The starting design was a 93-residue minibinder modelled against a bacterial triosephosphate isomerase, an enzyme of glycolysis. It lay against the target mainly through its third and fourth helices.

Target sequence: MRKPIIAANWKLHKTQEEATAFLNDFREKVKYISEVEIGLGPTFTSLETVAEGTKGTGIKVCAQNVYFEDEGAFTGEVSPGMLAEVGTDYVIVGHSERRQIFGETDRAINKKIHAVFDHGMKPILCIGETEEQRADGKTESVLRNQLKIDLRGLTEDQAGEMIVAYEPIWAIGTGESASPEDAQAGCKFSRDQVREIVGEQAGDSVRLQYGGSIKPHNAEELMSQPDIDGGLIGSASLDPGSFAEIISITEELYK

Starting design: SEGGNEPLSEEEKGELVAKLEELMALVEEDRMQEALAFVQEQAQALIDAGKSFDARYQLANIIFAIQERIANPAVDIQEIVEDIEFAIEFIES

This is the structural model for those sequences.
Amino acid sequence: MRKPIIAANWKLHKTQEEATAFLNDFREKVKYISEVEIGLGPTFTSLETVAEGTKGTGIKVCAQNVYFEDEGAFTGEVSPGMLAEVGTDYVIVGHSERRQIFGETDRAINKKIHAVFDHGMKPILCIGETEEQRADGKTESVLRNQLKIDLRGLTEDQAGEMIVAYEPIWAIGTGESASPEDAQAGCKFSRDQVREIVGEQAGDSVRLQYGGSIKPHNAEELMSQPDIDGGLIGSASLDPGSFAEIISITEELYK
Amino acid sequence: SEGGNEPLSEEEKGELVAKLEELMALVEEDRMQEALAFVQEQAQALIDAGKSFDARYQLANIIFAIQERIANPAVDIQEIVEDIEFAIEFIES
């Protein structure tokens, strides 16, 4: 049985002081959660603060990005070894904002995935179609194309241990969410592609997250879907109460 | 909205696929500088015509792979061939 994973992607939010305040409130709210894996994804400047503040809690630390080189003339980038040293557990790669705003290609994303695994961390790979692609009936071809390149060279064990977040870009940043049916269809198709590309056990084991808008009021319906194993939560993760509520709703579904 | 993302016609898709097959032959022969110039020309033509963000994304991925091989001869040519094959499959879908 796949263990659900609810991860916060704070994006470009929270100073170290704000991250500490979040943790002081949040830790108590999730103290008795046992069926749900919890992740927090701060900016690079707060990674060590979050790693220190979550020691002994079981809460995982997620980075929002990585560069695929170990060292060199890459001013401004952060290497996988640097992330591993500060206690990072997961690394978000290929987030829609990086694909759309910063032009990241699937080839570069594949290199990031291997670099993450090579340093003992696990990737959270983001995939998804745009509104135009969906309107043109291209959702499945887009997801297949992304996964074929992104998963290149992974073993079945690696692919089974990673997380894939389905982010229908048309549902990100609008305050609107895909219907549970649409979110489930995207996640199921993605699992089927992992199964086809890498192997049956990889498809059975990989955890699929929904990465669109998740809030307390829609969490139960989304998290009850058979191929949705959690969420990559944006704005609702910035408030410790709202994030803990989404986690608690998911915990109850898995008891 | 600008006219920067007009879809390719079926004829234009066929023409692009033929160009990608030509690109693949250059890559298979390890003629990477020629391949880079060729694919950059195709990408610029799409930009100038305001056509298909999807096709431009596929070409950007191939440009990245060719540049990687130019900088590092250990990069496997066959992975670049696969990237071109995936682009063709996507464009035809």
């Amino acid at each position: 049985m796949r263990k659900p994973i609810i991860a916060a992607n704070w994006k470009l939010h929270k100073t170290q002081e704000e991250a500490t305040a979040f943790l002081n409130d949040f830790r108590e709210k999730v103290k008795y959660i046992s069926e749900v894996e919890i992740g927090l994804g701060p900016t690079f400047t707060s990674l060590e603060t979050v790693a220190e503040g979550t020691k002994g809690t079981g809460i995982k630390v997620c980075a929002q990005n990585v560069y695929f080189e170990d060292e060199g003339a890459f001013t401004g980038e952060v290497s996988p070894g640097m992330l591993a040293e500060v206690g990072t557990d997961y690394v978000i790669v290929g987030h829609s904002e990086r694909r759309q705003i910063f032009g990241e290609t699937d080839r570069a994303i594949n290199k990031k995935i291997h670099a993450v695994f090579d340093h003992g961390m696990k990737p959270i790979l983001c995939i998804g179609e745009t509104e135009e692609q969906r309107a043109d009936g291209k959702t499945e071809s887009v997801l297949r194309n992304q996964l074929k390149i992104d998963l290149r060279g992974l073993t079945e064990d690696q692919a089974g241990e990673m997380i894939v977040a389905y982010e229908p870009i048309w549902a990100i940043g609008t305050g609107e969410s895909a219907s549970p049916e649409d979110a489930q269809a995207g996640c199921k198709f993605s699992r089927d592609q992992v199964r086809e590309i890498v192997g049956e056990q990889a498809g059975d084991s990989v955890r699929l997250q929904y990465g669109g808008s998740i809030k307390p009021h829609n969490a139960e319906e989304l998290m009850s879907q058979p191929d949705i194993d959690g969420g990559l939560i944006g704005s609702a993760s910035l408030d410790p109460g709202s994030f803990a509520e989404i986690i608690s709703i998911t915990e109850e579904l898995y008891k | 909205s600008e006219g920067g993302n007009e879809p390719l016609s079926e004829e234009e898709k066929g023409e692009l696929v033929a160009k990608l097959e030509e690109l693949m032959a250059l890559v298979e022969e390890d003629r990477m500088q020629e391949a880079l110039a060729f694919v950059q020309e195709q990408a610029q033509a799409l930009i100038d015509a305001g056509k298909s963000f999807d096709a431009r994304y596929q070409l950007a991925n191939i440009i990245f792979a060719i540049q990687e091989r130019i900088a590092n001869p250990a990069v496997d040519i066959q992975e670049i061939v696969e990237d071109i094959e995936f682009a063709i499959e996507f464009i035809e879908s």

The binder's helix 3 crossed the target's stretch from T105 to K111, while helix 4 followed the target's surface from S141 to R152. Acidic binder residues met the target's R107, K111, R144 and R152, with phenylalanines supplying nonpolar contact nearby. All structures and binding effects described here came from computation, not measurement. Each step edited the best design so far, called the template.

The first step made D83E in helix 4, where the aspartate formed a salt bridge with the target's R152. The variant was predicted to rank below the template as a binder. It could not be placed reliably on the target. Since glutamate keeps the charge but adds a methylene, side-chain length probably mattered here.

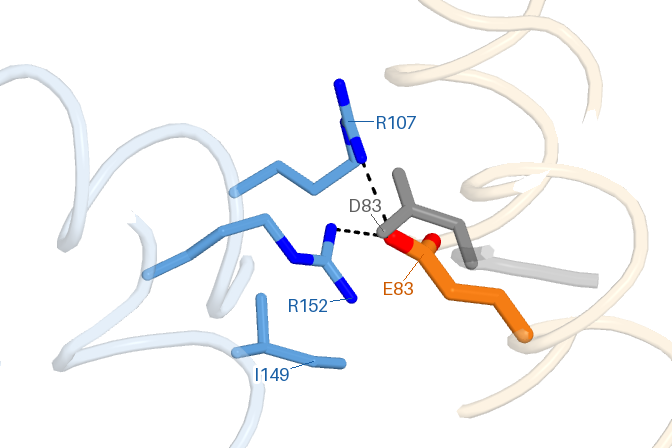
D83E beside the target's R107, I149 and R152, with the old side chain gray, the new one orange and target residues blue. Each close-up shows one of several predicted models, with close polar atoms joined by dashes; only those that persist from model to model count as bonds in the text.

Next, F86R replaced a helix 4 ring that rested on the target's K148 and I149. In this variant, the computed interaction was weakened. The arginine still touched K148 but left I149 and sat near the target's positive R152, which lost its salt bridge to the binder's E82. Charge repulsion and lost nonpolar contact were both plausible causes.

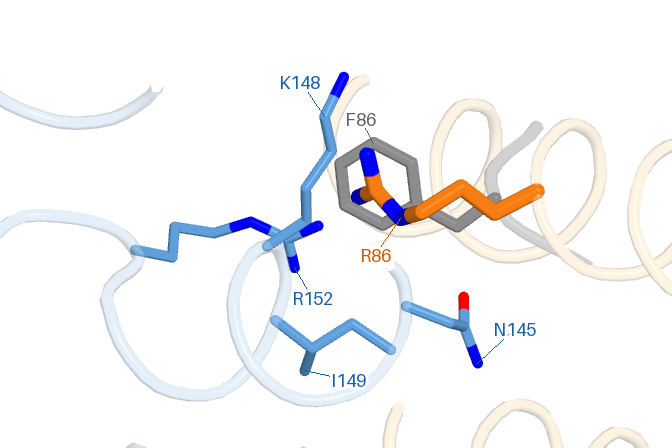
F86R with the target's N145, K148, I149 and R152.

G14A, F86W and F90E came together. The binder's G14 had no steady target contact, F86 lay on K148 and I149, and F90 covered the target's S141 and V142. Here the edits lowered predicted binding. The binder shifted, putting W86 against R152 and E90 into a salt bridge with K148, while its hydrogen bonds to the target's E132 and Q133 disappeared. The new contacts apparently did not make up for the old arrangement.

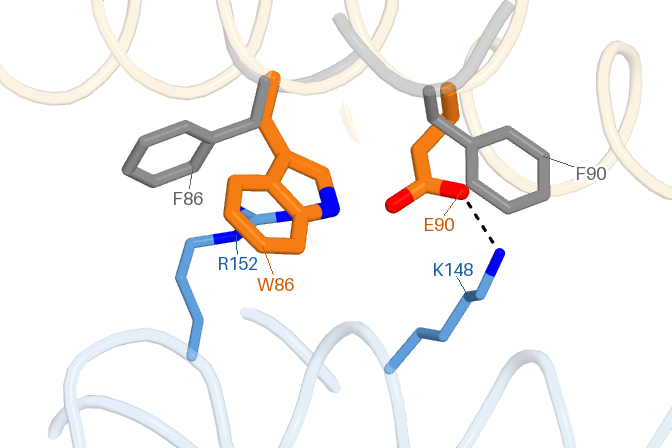
F86W and F90E near the target's K148 and R152, with the old binder laid onto the new pose.

F86D, E89W and F90V then changed the same two phenylalanines and the glutamate paired with the target's R144. The model suggested that affinity ended up far lower than before. No dependable binding arrangement emerged. Removing both rings may have stripped too much nonpolar surface from helix 4, though the edits could not be judged separately.

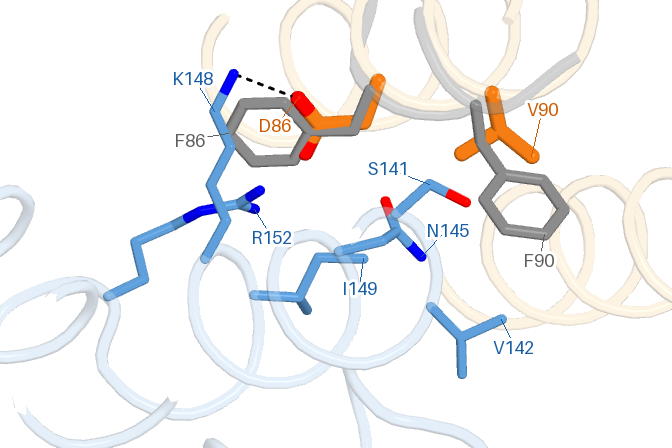
F86D and F90V with the target's S141, V142, N145, K148, I149 and R152.

The next step combined E68Q, V75I and E79S. The binder's E68 formed salt bridges with the target's R107 and K111, loop residue V75 grazed R107, and E79 paired with R107 while touching R152. Carrying these edits, the binder was expected to attach much less firmly. Its position became uncertain, plausibly because the negative charges serving R107 had been removed together.

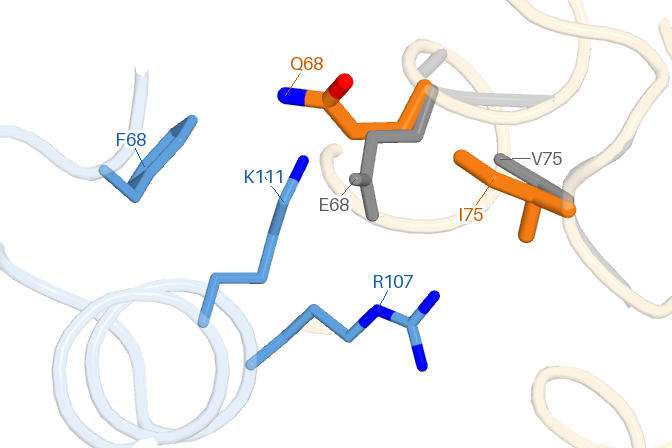
E68Q and V75I near the target's F68, R107 and K111, with the variant laid onto the earlier design's pose.

D54N, E68D and E89D followed. The binder's D54 hydrogen-bonded to the target's Q133, E68 paired with R107 and K111, and E89 with R144. With these edits, the binder likely ranked below the template. N54 and D68 kept their partners, but D89 no longer reached the target, and the binder's E82 and F86 lost R152 and I149 respectively. Helix 4 may have loosened, though no single edit could be blamed.

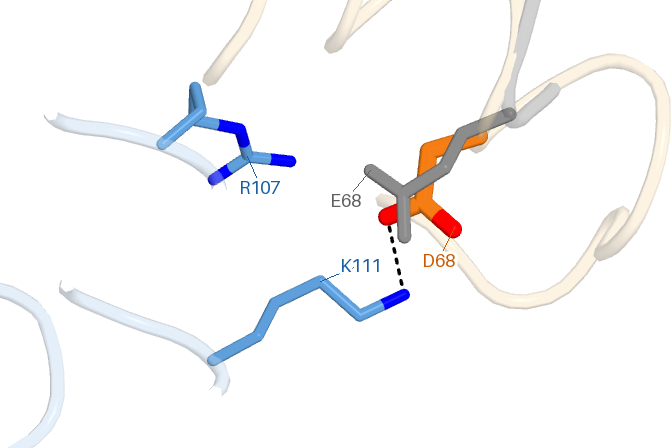
E68D with the target's R107 and K111.

F90Q changed only the ring covering the target's S141 and V142. In this variant, the modelled interaction was greatly weakened. The binder had no convincing placement. A flexible, polar glutamine presumably could not replace the broad nonpolar face at this end of helix 4.

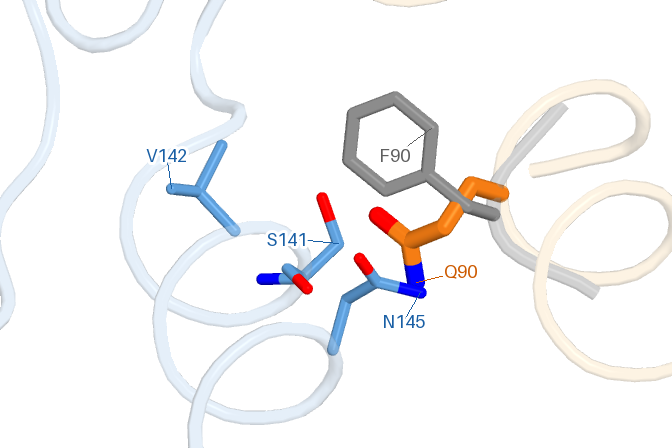
F90Q near the target's S141, V142 and N145, with the variant laid onto the earlier design's pose.

F86M returned to the ring lying on the target's K148 and I149. Here the edit raised predicted binding, and the variant became the template. Methionine kept both contacts and also reached the target's N145. Its flexible, nonpolar chain may have fitted this surface more closely, without the charge that arginine had brought.

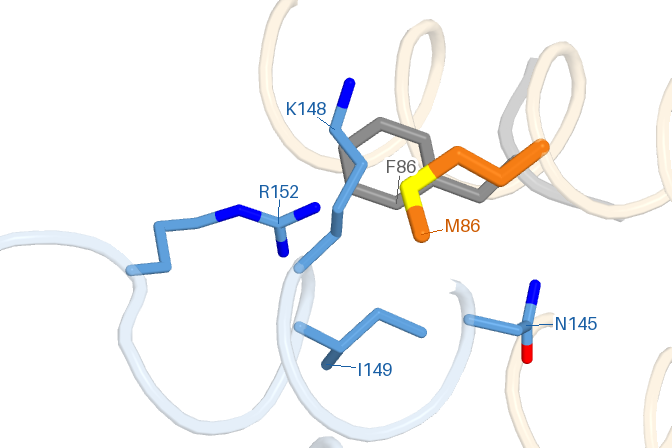
F86M with the target's N145, K148, I149 and R152.

N5K, A60S and E82D were tried next. The binder's N5, in a loop, hydrogen-bonded to the target's E132, A60 in helix 3 brushed T105, and E82 paired with R152. The model suggested that these edits left affinity lower than before. K5 touched E132 without a hydrogen bond or salt bridge, S60 still only brushed T105, and the shorter D82 lost steady contact. The missing polar links may have contributed, but their shares were unresolved.

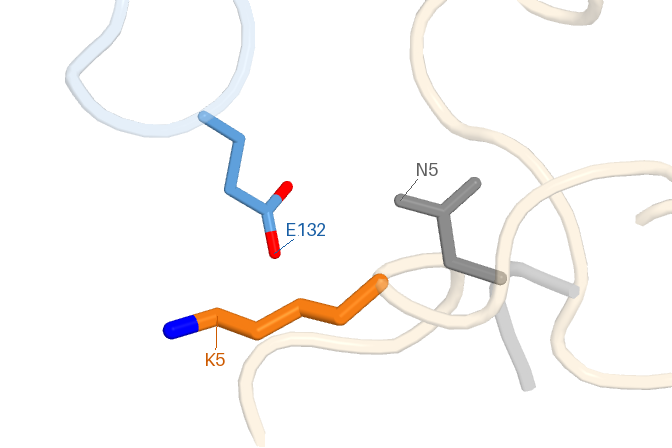
N5K with the target's E132.

E89W was then made alone, replacing the salt-bridge partner of the target's R144. Carrying it, the binder was predicted to attach about as firmly, so the template stayed. Tryptophan lay against the target's S141 instead. Either that contact offset the lost bridge or the bridge was worth little. This also pointed toward the phenylalanine edits as the trouble in the earlier combination containing E89W.

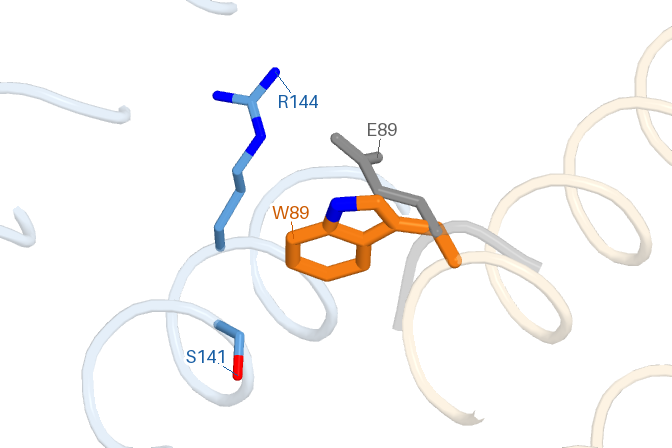
E89W with the target's S141 and R144.

A65F enlarged a small helix 3 residue that touched the target's R107. With this edit, the binder likely ranked far above the template, and it was carried forward. F65 also lay against R107, while the binder's D83 gave up a salt bridge to R107 and gained contact with I149. An aromatic ring can cover much more of an arginine than a methyl group can, and may interact favorably with its charge, which could explain the gain.

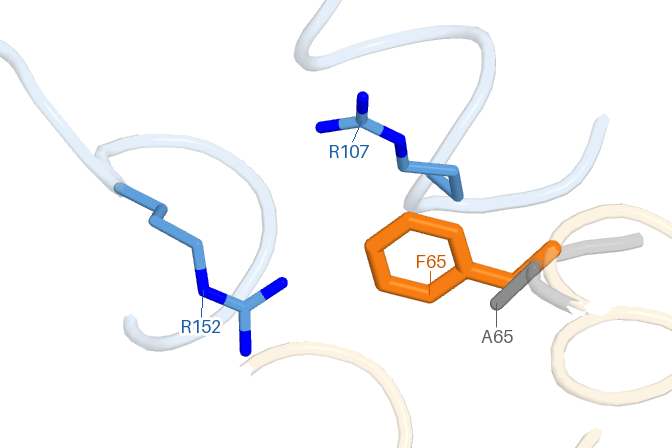
A65F with the target's R107 and R152.

E82Q removed the charge from a glutamate paired with the target's R152. In this variant, the computed interaction was essentially preserved, and the template was kept. Glutamine made only glancing contact with R152. The bridge therefore seemed dispensable, perhaps because the binder's D83 already paired with that arginine.

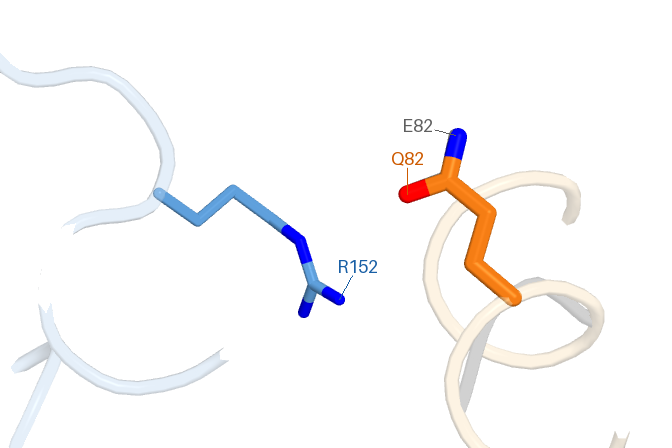
E82Q with the target's R152.

F65R replaced the ring resting on the target's R107. Here the edit sharply lowered predicted binding. R65 still touched R107 but placed positive charge near both it and R152, and the binder's E79 and E82 lost their bridges to those arginines. Bulk alone was evidently not enough, and repulsion probably disturbed the surrounding charge pairs.

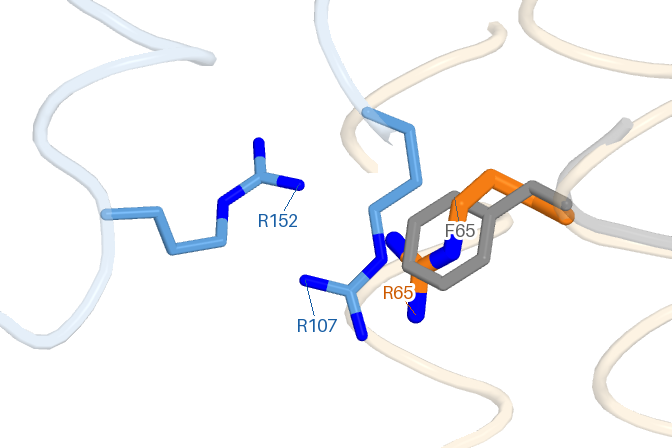
F65R with the target's R107 and R152.

Q58F, N61E and F65A all fell in helix 3. Q58 hydrogen-bonded to the target's N145, N61 touched T105 and hydrogen-bonded to the backbone of D106 and R107, and F65 covered R107. The model suggested that affinity was left far lower than before. F58 hardly met N145, and E61 kept the backbone bonds but brought its charge close to the target's acidic D106. Undoing A65F was probably costly in itself, so the other edits' effects remained unclear.

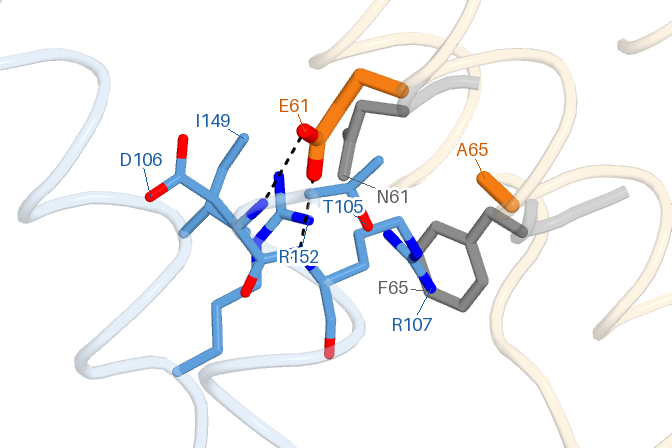
N61E and F65A with the target's T105, D106, R107, I149 and R152.

F64S, D83E and F90E spanned both contact helices. The binder's F64 nestled against the target's F68, R107 and A108, D83 met I149 and R152, and F90 covered S141 and V142. Carrying these edits, the binder was expected to attach far less firmly. No trustworthy complex was obtained. Lone edits at 83 and 90 had already fared poorly, so the price of losing F64 could not be separated out.

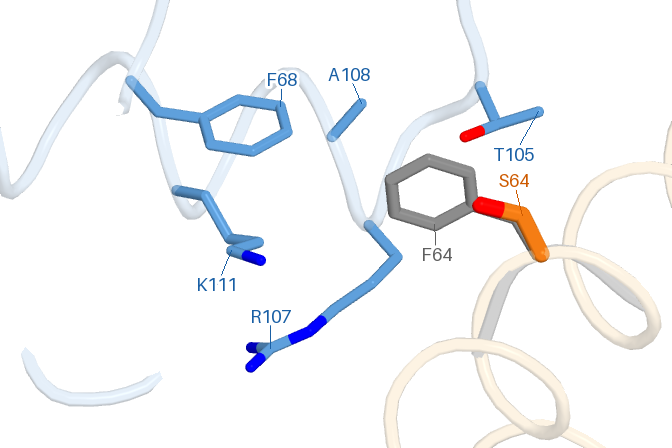
F64S near the target's F68, T105, R107, A108 and K111, with the variant laid onto the earlier design's pose.

Y57R, A74G and M86Y came next. The binder's Y57 and loop residue A74 had no steady target contact in this template, while M86 touched N145, K148 and I149. With these edits, the binder likely ranked above the template, and all three were carried forward. R57 just grazed the target's Q100, G74 made no steady contact, Y86 lay on K148 and I149, and the binder's F90 gained N145. These modest contact changes did not clearly explain the gain or single out an edit.

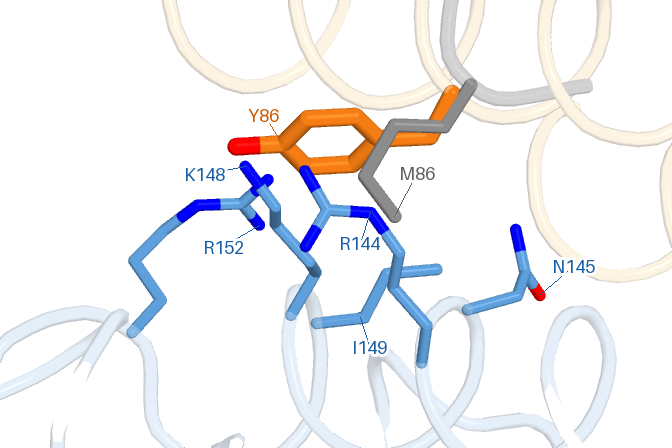
M86Y with the target's R144, N145, K148, I149 and R152.

N61Y, E68Y and E79D changed binder residues around the target's R107. N61 hydrogen-bonded to its backbone and that of D106, while E68 and E79 paired with its side chain. In this variant, the predicted interaction was greatly weakened. The binder could not be positioned with confidence. Adding bulky rings while removing or shortening acids may have disrupted the close fit around R107.

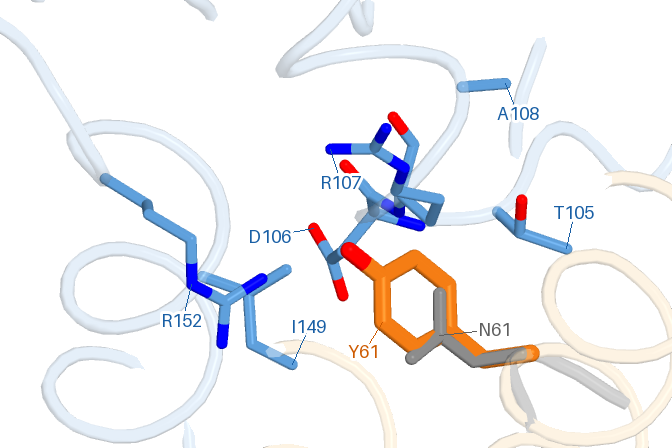
N61Y near the target's T105, D106, R107, A108, I149 and R152, with the variant laid onto the earlier design's pose.

The best design overall carried Y57R, A65F, A74G and F86Y, the last by way of methionine. It had a confidently modelled interface and was predicted to bind far better than the start.

Final design: SEGGNEPLSEEEKGELVAKLEELMALVEEDRMQEALAFVQEQAQALIDAGKSFDARRQLANIIFFIQERIANPGVDIQEIVEDIEYAIEFIES

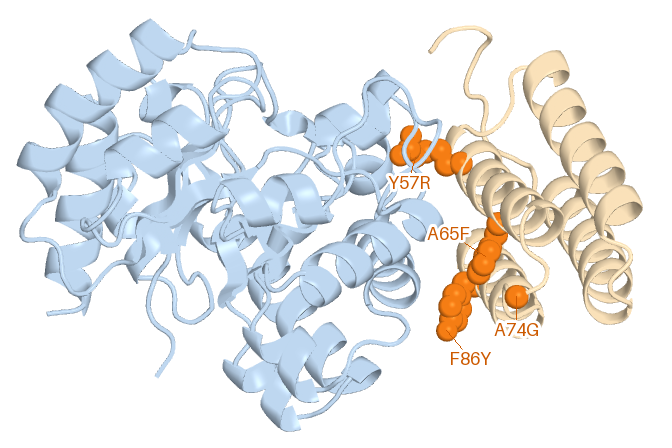
The whole final complex, with the target pale blue, the binder pale orange and side chains that differ from the start as orange spheres.

Taken together, the predictions favored a binder that surrounded the target's R107 with an aromatic ring at position 65 and glutamates at 68 and 79. Beside them, the binder's N61 held the target's backbone and F64 met its F68 and A108. Positions 61, 64, 68 and 79 were changed only in combinations, so the case for each was less direct.

On helix 4, the predictions favored the short acid D83 facing the target's R152, methionine or possibly tyrosine at 86 over K148 and I149, and phenylalanine at 90 over S141 and V142. The binder's positions 82 and 89 were more forgiving, accepting glutamine and tryptophan respectively. The changes to avoid, by these predictions, were arginine at 65 or 86 near the target's own positive charges, a longer acid at 83, a polar replacement for F90, and the loss of the acids around R107 together.